# Side-chain replacements in a nanobody against a nitroreductase

The target was a nitroreductase from unclassified Chloroflexota.

Target sequence: MEDELVASGRFVRIEARGERTGLARRVTVGFVEDDEGPPGALLVAAGSSDTAWARNLVADPACRVRIGDRSFDAVAEPLEPAEHARAIRGLILRYGTPAEGLGHGPSFRLRPVAESTR

Starting nanobody, numbered sequentially along the chain: QVQLVESGGGLVQPGGSLRLSCAASGFTISDYASGWFRQDPGKEREFVAALGANGGRAAYADSVKGRFTISRDNAKNTLYLQMNNPKPEDTAVYYCARWRMRYGSSGGRIYLYWGQGTQVTVSS

Computed backbone of the complex, before any changes:
Amino acid sequence: MEDELVASGRFVRIEARGERTGLARRVTVGFVEDDEGPPGALLVAAGSSDTAWARNLVADPACRVRIGDRSFDAVAEPLEPAEHARAIRGLILRYGTPAEGLGHGPSFRLRPVAESTR
Amino acid sequence: QVQLVESGGGLVQPGGSLRLSCAASGFTISDYASGWFRQDPGKEREFVAALGANGGRAAYADSVKGRFTISRDNAKNTLYLQMNNPKPEDTAVYYCARWRMRYGSSGGRIYLYWGQGTQVTVSS
Repeated sequence: MEDELVASGRFVRIEARGERTGLARRVTVGFVEDDEGPPGALLVAAGSSDTAWARNLVADPACRVRIGDRSFDAVAEPLEPAEHARAIRGLILRYGTPAEGLGHGPSFRLRPVAESTR
Repeated sequence: QVQLVESGGGLVQPGGSLRLSCAASGFTISDYASGWFRQDPGKEREFVAALGANGGRAAYADSVKGRFTISRDNAKNTLYLQMNNPKPEDTAVYYCARWRMRYGSSGGRIYLYWGQGTQVTVSS
């Protein structure tokens, strides 16, 4: 369980609807804050389009995000090419050299949205 | 040939209502996540609402929650935005968008596919 990594604020947990099952799926990934986007938004990237969590967000972009002691509902907004390049540079600066393919996979802005229920 | 065509924009008074339509062609709207964004001149597009692929959930920007409702009519292959109690700050060009995967040389990237937009003006 990546609870300690998420609690530290170094990594973000994304909970999204599974594309095939409809069941909640969770992943813990690196992130950078989106200094040029809406307040509280995070940028994330996958190493390939075959990555399950990325496919889930394409099919149903509503997700729940946890980082440190914050939790919020979000929409996964695909990044435009310039935004993607900025996100990849930020991730490399924050976490070091990524797995092969990081710059070639999908990327998203996790934009905070209104809480759905309760 | 994939196409998204917005319609239903126009002038509306504060407190009234307006329904925007986004007719999809070349694909089945319910197979993809889709949503609404809006843009003032000189500003970046702003998220309004999204609806996941078949069985997915709706999400709304804080500024529109409780006033706007996103929905889809699969038989008409059309996405809707019901705008109740619009305010002057809701004045914008509204764009329909579809989440999509585009495959490139070494992998796929996700993009929004956009319609042409429809103007909504909320009088003050």

All structures were generated by modelling, and their binding effects were computed rather than measured.

## N54->R/Y103->R

Relative to the starting nanobody, N54->R/Y103->R was predicted to bind better, and it became the working design. In CDR2, R54 made a backbone hydrogen bond to target R17, which asparagine had only grazed. In CDR3, R103 lay near target R55, a potentially repulsive pairing, while binder M101 gained packing against target V58. Neither arginine could be credited alone.

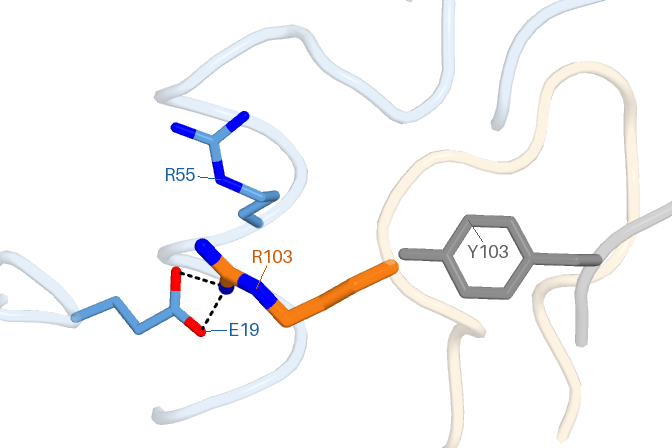
Y103->R near target E19 and R55, with the old binder overlaid on the new pose (old side chain gray, new orange, target blue). Throughout, dashed lines are the polar contacts of just the one model drawn; the text counts only contacts that most of the models share.

## G52->S/R102->N/S105->E/S106->G

The predicted effect of G52->S/R102->N/S105->E/S106->G was strongly unfavorable. S52 pressed against target D60, and binder R57 lost its hydrogen bonds to target D60 and A62. The three CDR3 positions had little contact before or after, so crowding of CDR2 was a plausible cause.

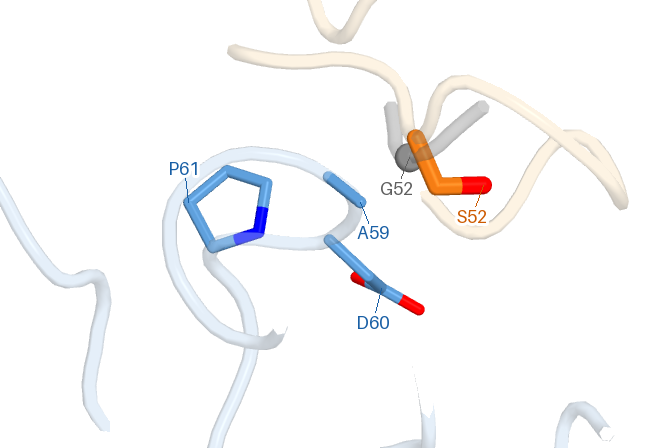
G52->S beside target A59, D60 and P61.

## A53->Y/W99->V/R100->L/S106->Y

Predicted affinity fell sharply after A53->Y/W99->V/R100->L/S106->Y, and no reliable pose emerged. W99 had covered target V58, P61 and P78 and hydrogen-bonded to the A76 backbone, which valine could hardly reproduce. Tyrosine may also have disturbed the backbone bond from binder 53 to target A59.

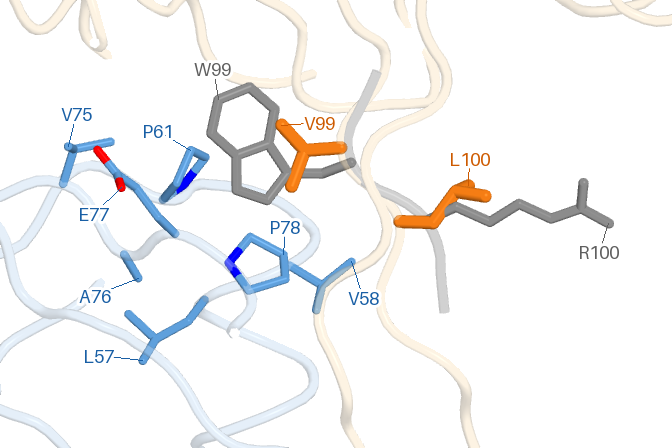
W99->V/R100->L overlaid on the earlier pose, near target V58, P61, A76 and P78.

## G52->R/R54->Q/I110->S

As for G52->R/R54->Q/I110->S, the binder ended up binding far worse in the model, without a dependable pose. I110 had rested on target V58, P78, P106 and F108, a hydrophobic patch poorly suited to serine. Arginine also added considerable bulk where G52 had skimmed the target.

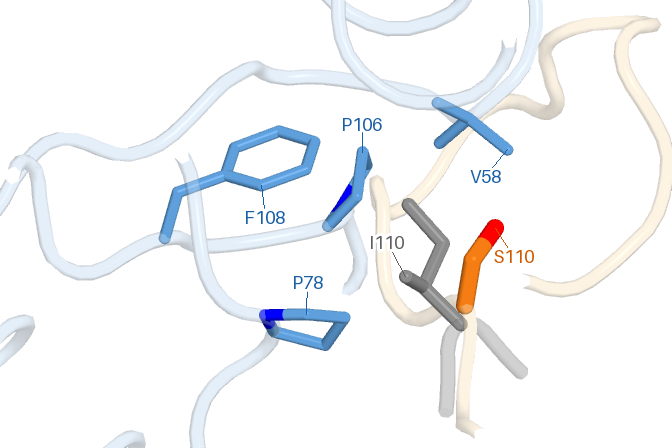
I110->S overlaid on the earlier pose, facing target V58, P78, P106 and F108.

## G104->Y/L112->Y

Compared with the working design, G104->Y/L112->Y was expected to bind much worse. CDR3 position 104 remained out of contact, while Y112 kept leucine's packing on target P78 and added a bond to its backbone. However, binder F47, Y60 and W99 lost contacts with target V113, A114 and A76, respectively, suggesting that the nanobody had shifted.

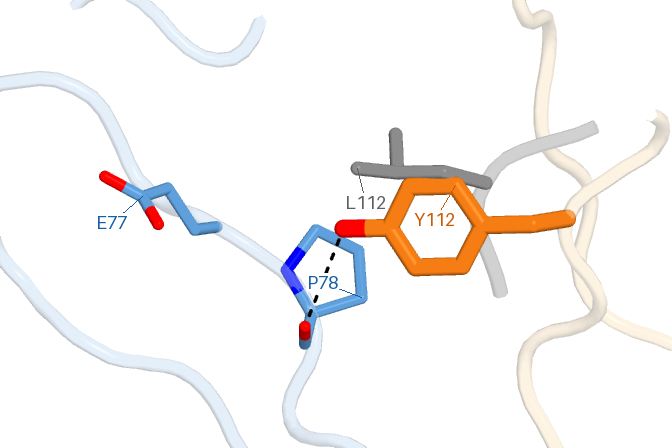
L112->Y beside target E77 and P78.

## G104->R/G108->I/I110->L

The computed effect of G104->R/G108->I/I110->L was favorable, and all three replacements were carried forward. I108 packed against target S49 and P106 and formed a backbone bond with H104, where glycine had made only glancing contact. L110 preserved the hydrophobic packing and R104 made no stable contact, so firmer seating of CDR3 at 108 seemed the likeliest explanation.

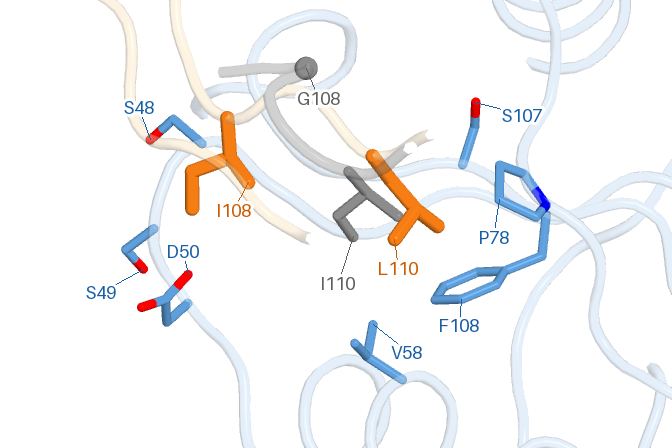
I110->L/G108->I near target S49, V58, P78 and F108.

## A33->T/G55->P/R57->H/M101->Y

Modelled affinity dropped steeply after A33->T/G55->P/R57->H/M101->Y, leaving no credible pose. In CDR1, A33 had packed on target P61. Binder G55 and R57 had made backbone bonds with target R17 and D60, and M101 had lain across target R55, V58 and P106. Proline may have distorted CDR2, but the cause was unresolved.

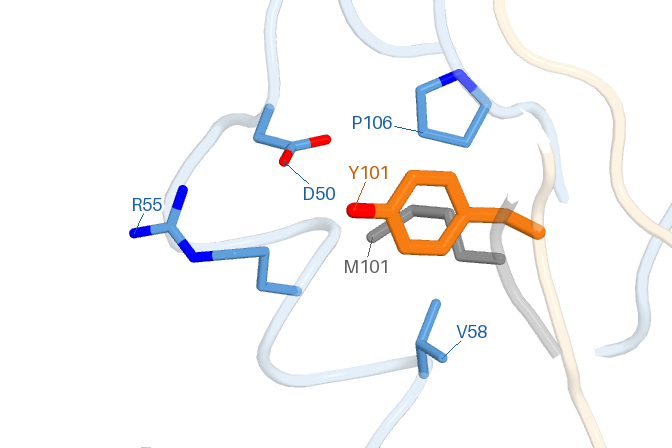
M101->Y overlaid on the earlier pose, near target R55, V58 and P106.

## G52->S/S106->T

With G52->S/S106->T, the binder was predicted to bind worse. T106 retained serine's backbone bond to target H104. S52 again pressed on target D60, while binder R54 and G55 lost their bonds to target R17 and W99 left target P78. This suggested that even a small side chain at 52 displaced the loop.

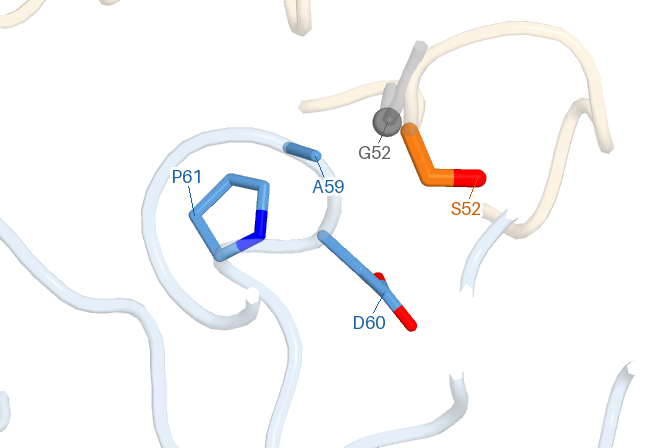
G52->S against target A59, D60 and P61.

## S34->M/R100->V/I108->S/L110->A

Relative to the working design, S34->M/R100->V/I108->S/L110->A was predicted to bind better, and it took that design's place. M34 made no contact, and V100 only brushed target V58. S108 kept its contacts with target S49 and H104, and A110 still packed on target P78 and F108. Binder R109 gained packing on target H84 and bonds to the G103 and G105 backbones, so smaller neighbors may have let CDR3 settle closer.

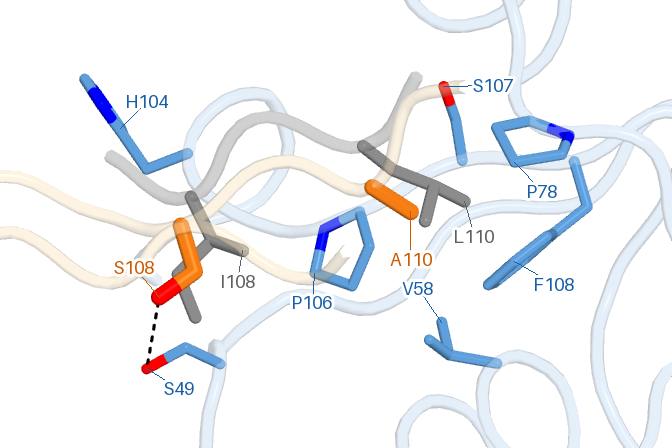
L110->A/I108->S near target S49, P78, H104 and F108.

## A53->S/A58->T/V100->T/M101->L

The predicted effect of A53->S/A58->T/V100->T/M101->L was neutral, so the working design stood. S53 added a hydrogen bond to target A59, while both threonines remained peripheral. L101 kept methionine's packing on target R55 and V58 but not on A54 or P106. Gains and losses may have cancelled.

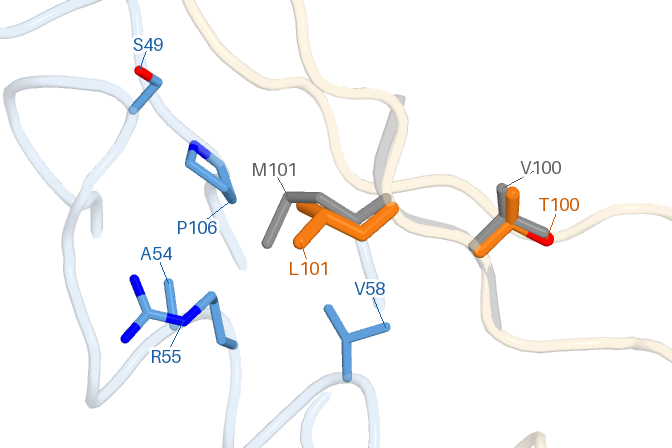
M101->L/V100->T near target A54, R55, V58 and P106.

## R54->K/G55->R/M101->Y/R103->S

Computed affinity was essentially unchanged after R54->K/G55->R/M101->Y/R103->S. K54 lost the bond to target R17, which binder R55 only grazed, and S103 removed the charge near target R55. Y101 kept most of methionine's packing and bonded to target T51, so this tyrosine alone was unlikely to explain the earlier loss of pose.

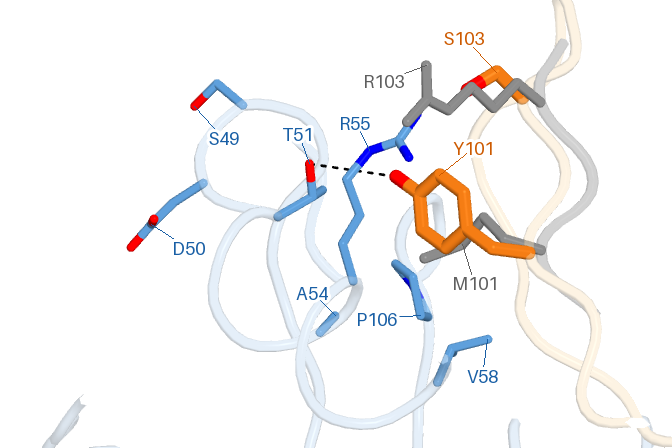
M101->Y/R103->S near target T51, R55, V58 and P106.

## R57->K/R103->S/G107->S/R109->Y

As for R57->K/R103->S/G107->S/R109->Y, the modelled binder bound about as well as before. K57 remained marginal, S103 made no contact, and S107 packed on target H104. Y109 gave up arginine's bonds to target H84, G103 and G105, which therefore appeared dispensable.

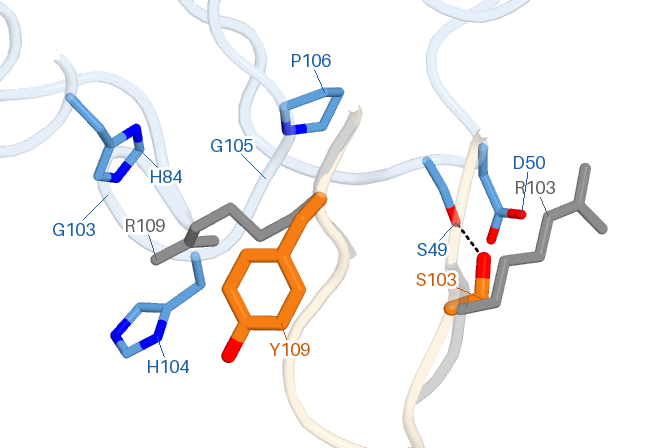
R109->Y/R103->S near target S49, H84, G103 and G105.

## G107->A/S108->A

Against the working design, G107->A/S108->A was expected to bind about the same. A107 added packing on target H104. A108 exchanged target S49 for P106 and kept the backbone bond to H104, implying little need for the serine hydroxyl.

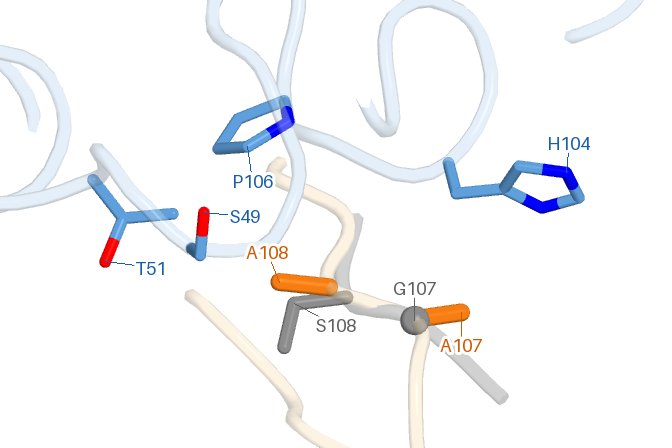
S108->A/G107->A near target S49, H104 and P106.

## A33->P/R103->Y/A110->F

The modelled effect of A33->P/R103->Y/A110->F was unfavorable. Each new residue gained packing: P33 on target A59, Y103 on target S49, and F110 on target V58 and P106. Yet binder W99 lost contact with target V58 and P78, suggesting that bulk at 33 or 110 had pushed it aside.

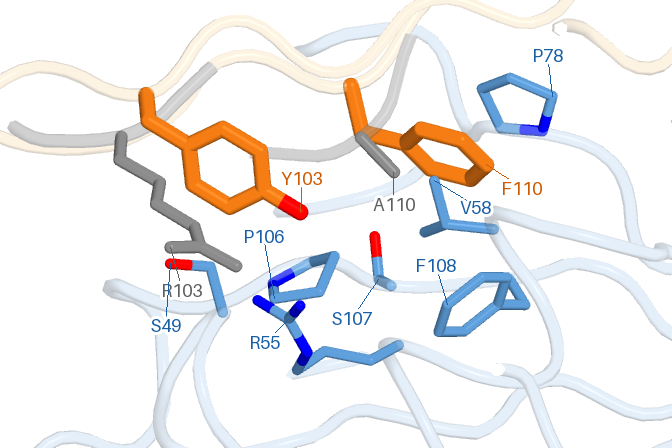
A110->F/R103->Y near target S49, V58, P78 and F108.

## R109->G/Y111->K

Predicted affinity held roughly steady after R109->G/Y111->K. Like tyrosine, K111 only skirted target P78. G109 lost all of arginine's hydrogen bonds, and binder S108 lost its contacts with target S49 and H104. The contacts did not explain why this cost so little.

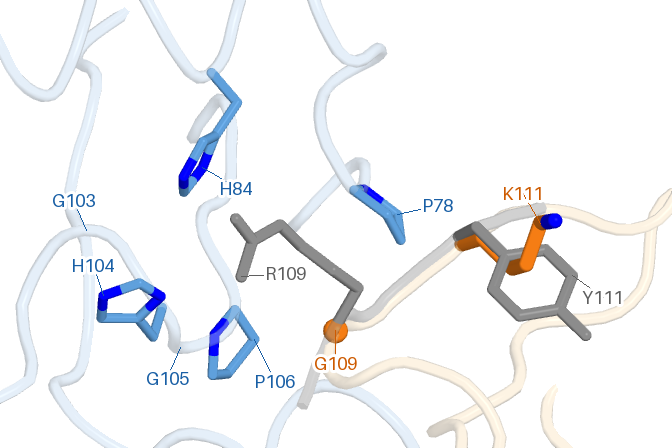
R109->G/Y111->K near target P78, H84, G103 and G105.

## A33->M/G107->N/R109->N

With A33->M/G107->N/R109->N, the binder was expected to bind far worse. M33 still met target P61 and N107 packed on target H104, while N109 lost bonds that had already seemed expendable. Binder A53 and R54 lost their backbone bonds to target A59 and R17, so methionine may have wedged CDR2 away.

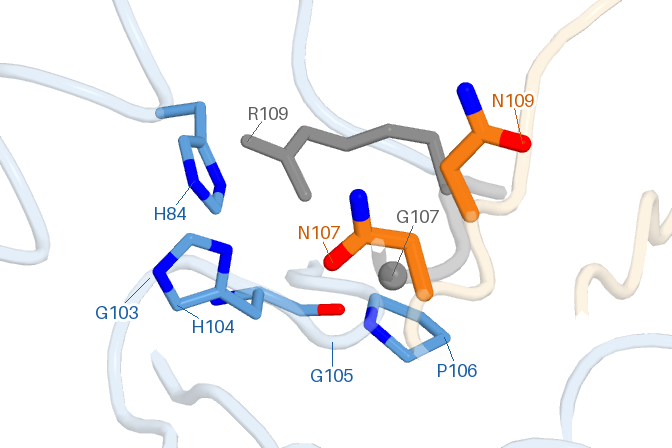
R109->N/G107->N near target H84, G103, H104 and G105.

## M34->S/R54->N/R103->Y/S108->G

Relative to the working design, M34->S/R54->N/R103->Y/S108->G was predicted to bind about equally well. Position 34 stayed out of contact, and Y103 packed on target S49. N54 and G108 kept their backbone bonds to target R17 and H104. These four reversions suggested that the side chains acquired there were not essential in this background.

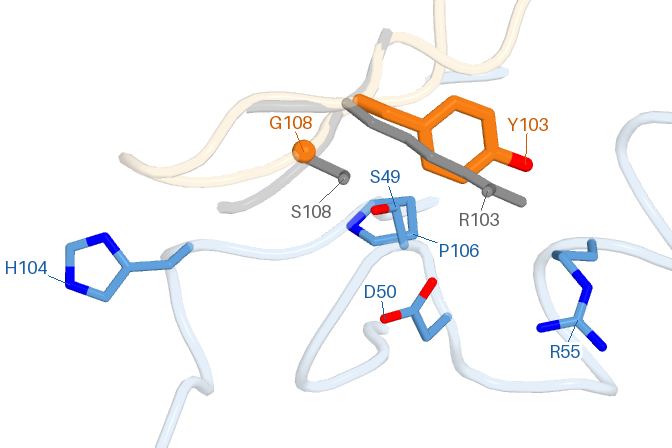
S108->G/R103->Y near target S49, R55, H104 and P106.

## The final design and the target's preferences

The best design was the ninth variant, which was predicted to bind far better than the start. In total, it carried S34->M/N54->R/R100->V/Y103->R/G104->R/G108->S/I110->A.

Final sequence: QVQLVESGGGLVQPGGSLRLSCAASGFTISDYAMGWFRQDPGKEREFVAALGARGGRAAYADSVKGRFTISRDNAKNTLYLQMNNPKPEDTAVYYCARWVMRRRSSGSRAYLYWGQGTQVTVSS

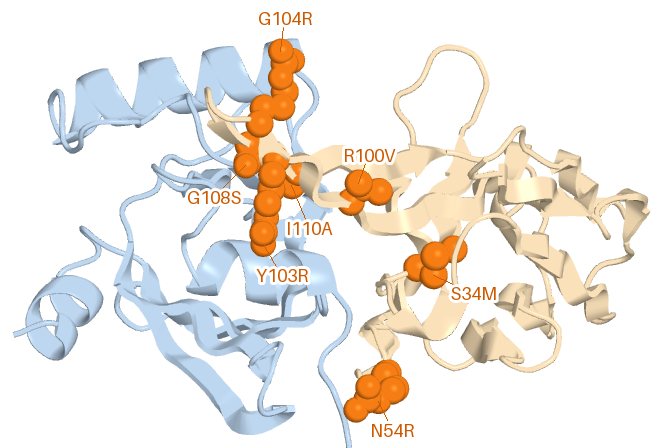
The final complex, with the target pale blue, the binder pale orange and side chains differing from the start as orange spheres.

Because replacements came in groups, preferences at individual positions remained inferences. The predictions favored a nonpolar core, with binder W99 on target V58, P61 and P78, L112 on target P78, and a large hydrophobic residue at binder 101 across target R55 and V58. Binder 110, facing target P78 and F108, suited an aliphatic side chain, with alanine sufficient.

The models also favored keeping binder A33 and G52 small beside target A59 to P61, and preserving the backbone bond from binder 53 to target A59. The unvaried framework residues F47, Y60, D62 and K65 supplied further contact with target V75, R111 and V113 to E115. Binder 54, 103, 108 and 109 tolerated several kinds of side chain.

The predictions argued against enlarging binder 33 or 52, shrinking W99, placing serine or phenylalanine at 110, or introducing tyrosines together at 104 and 112. New local contacts tended to offer no predicted benefit when the tryptophan or the CDR2 backbone lost its hold.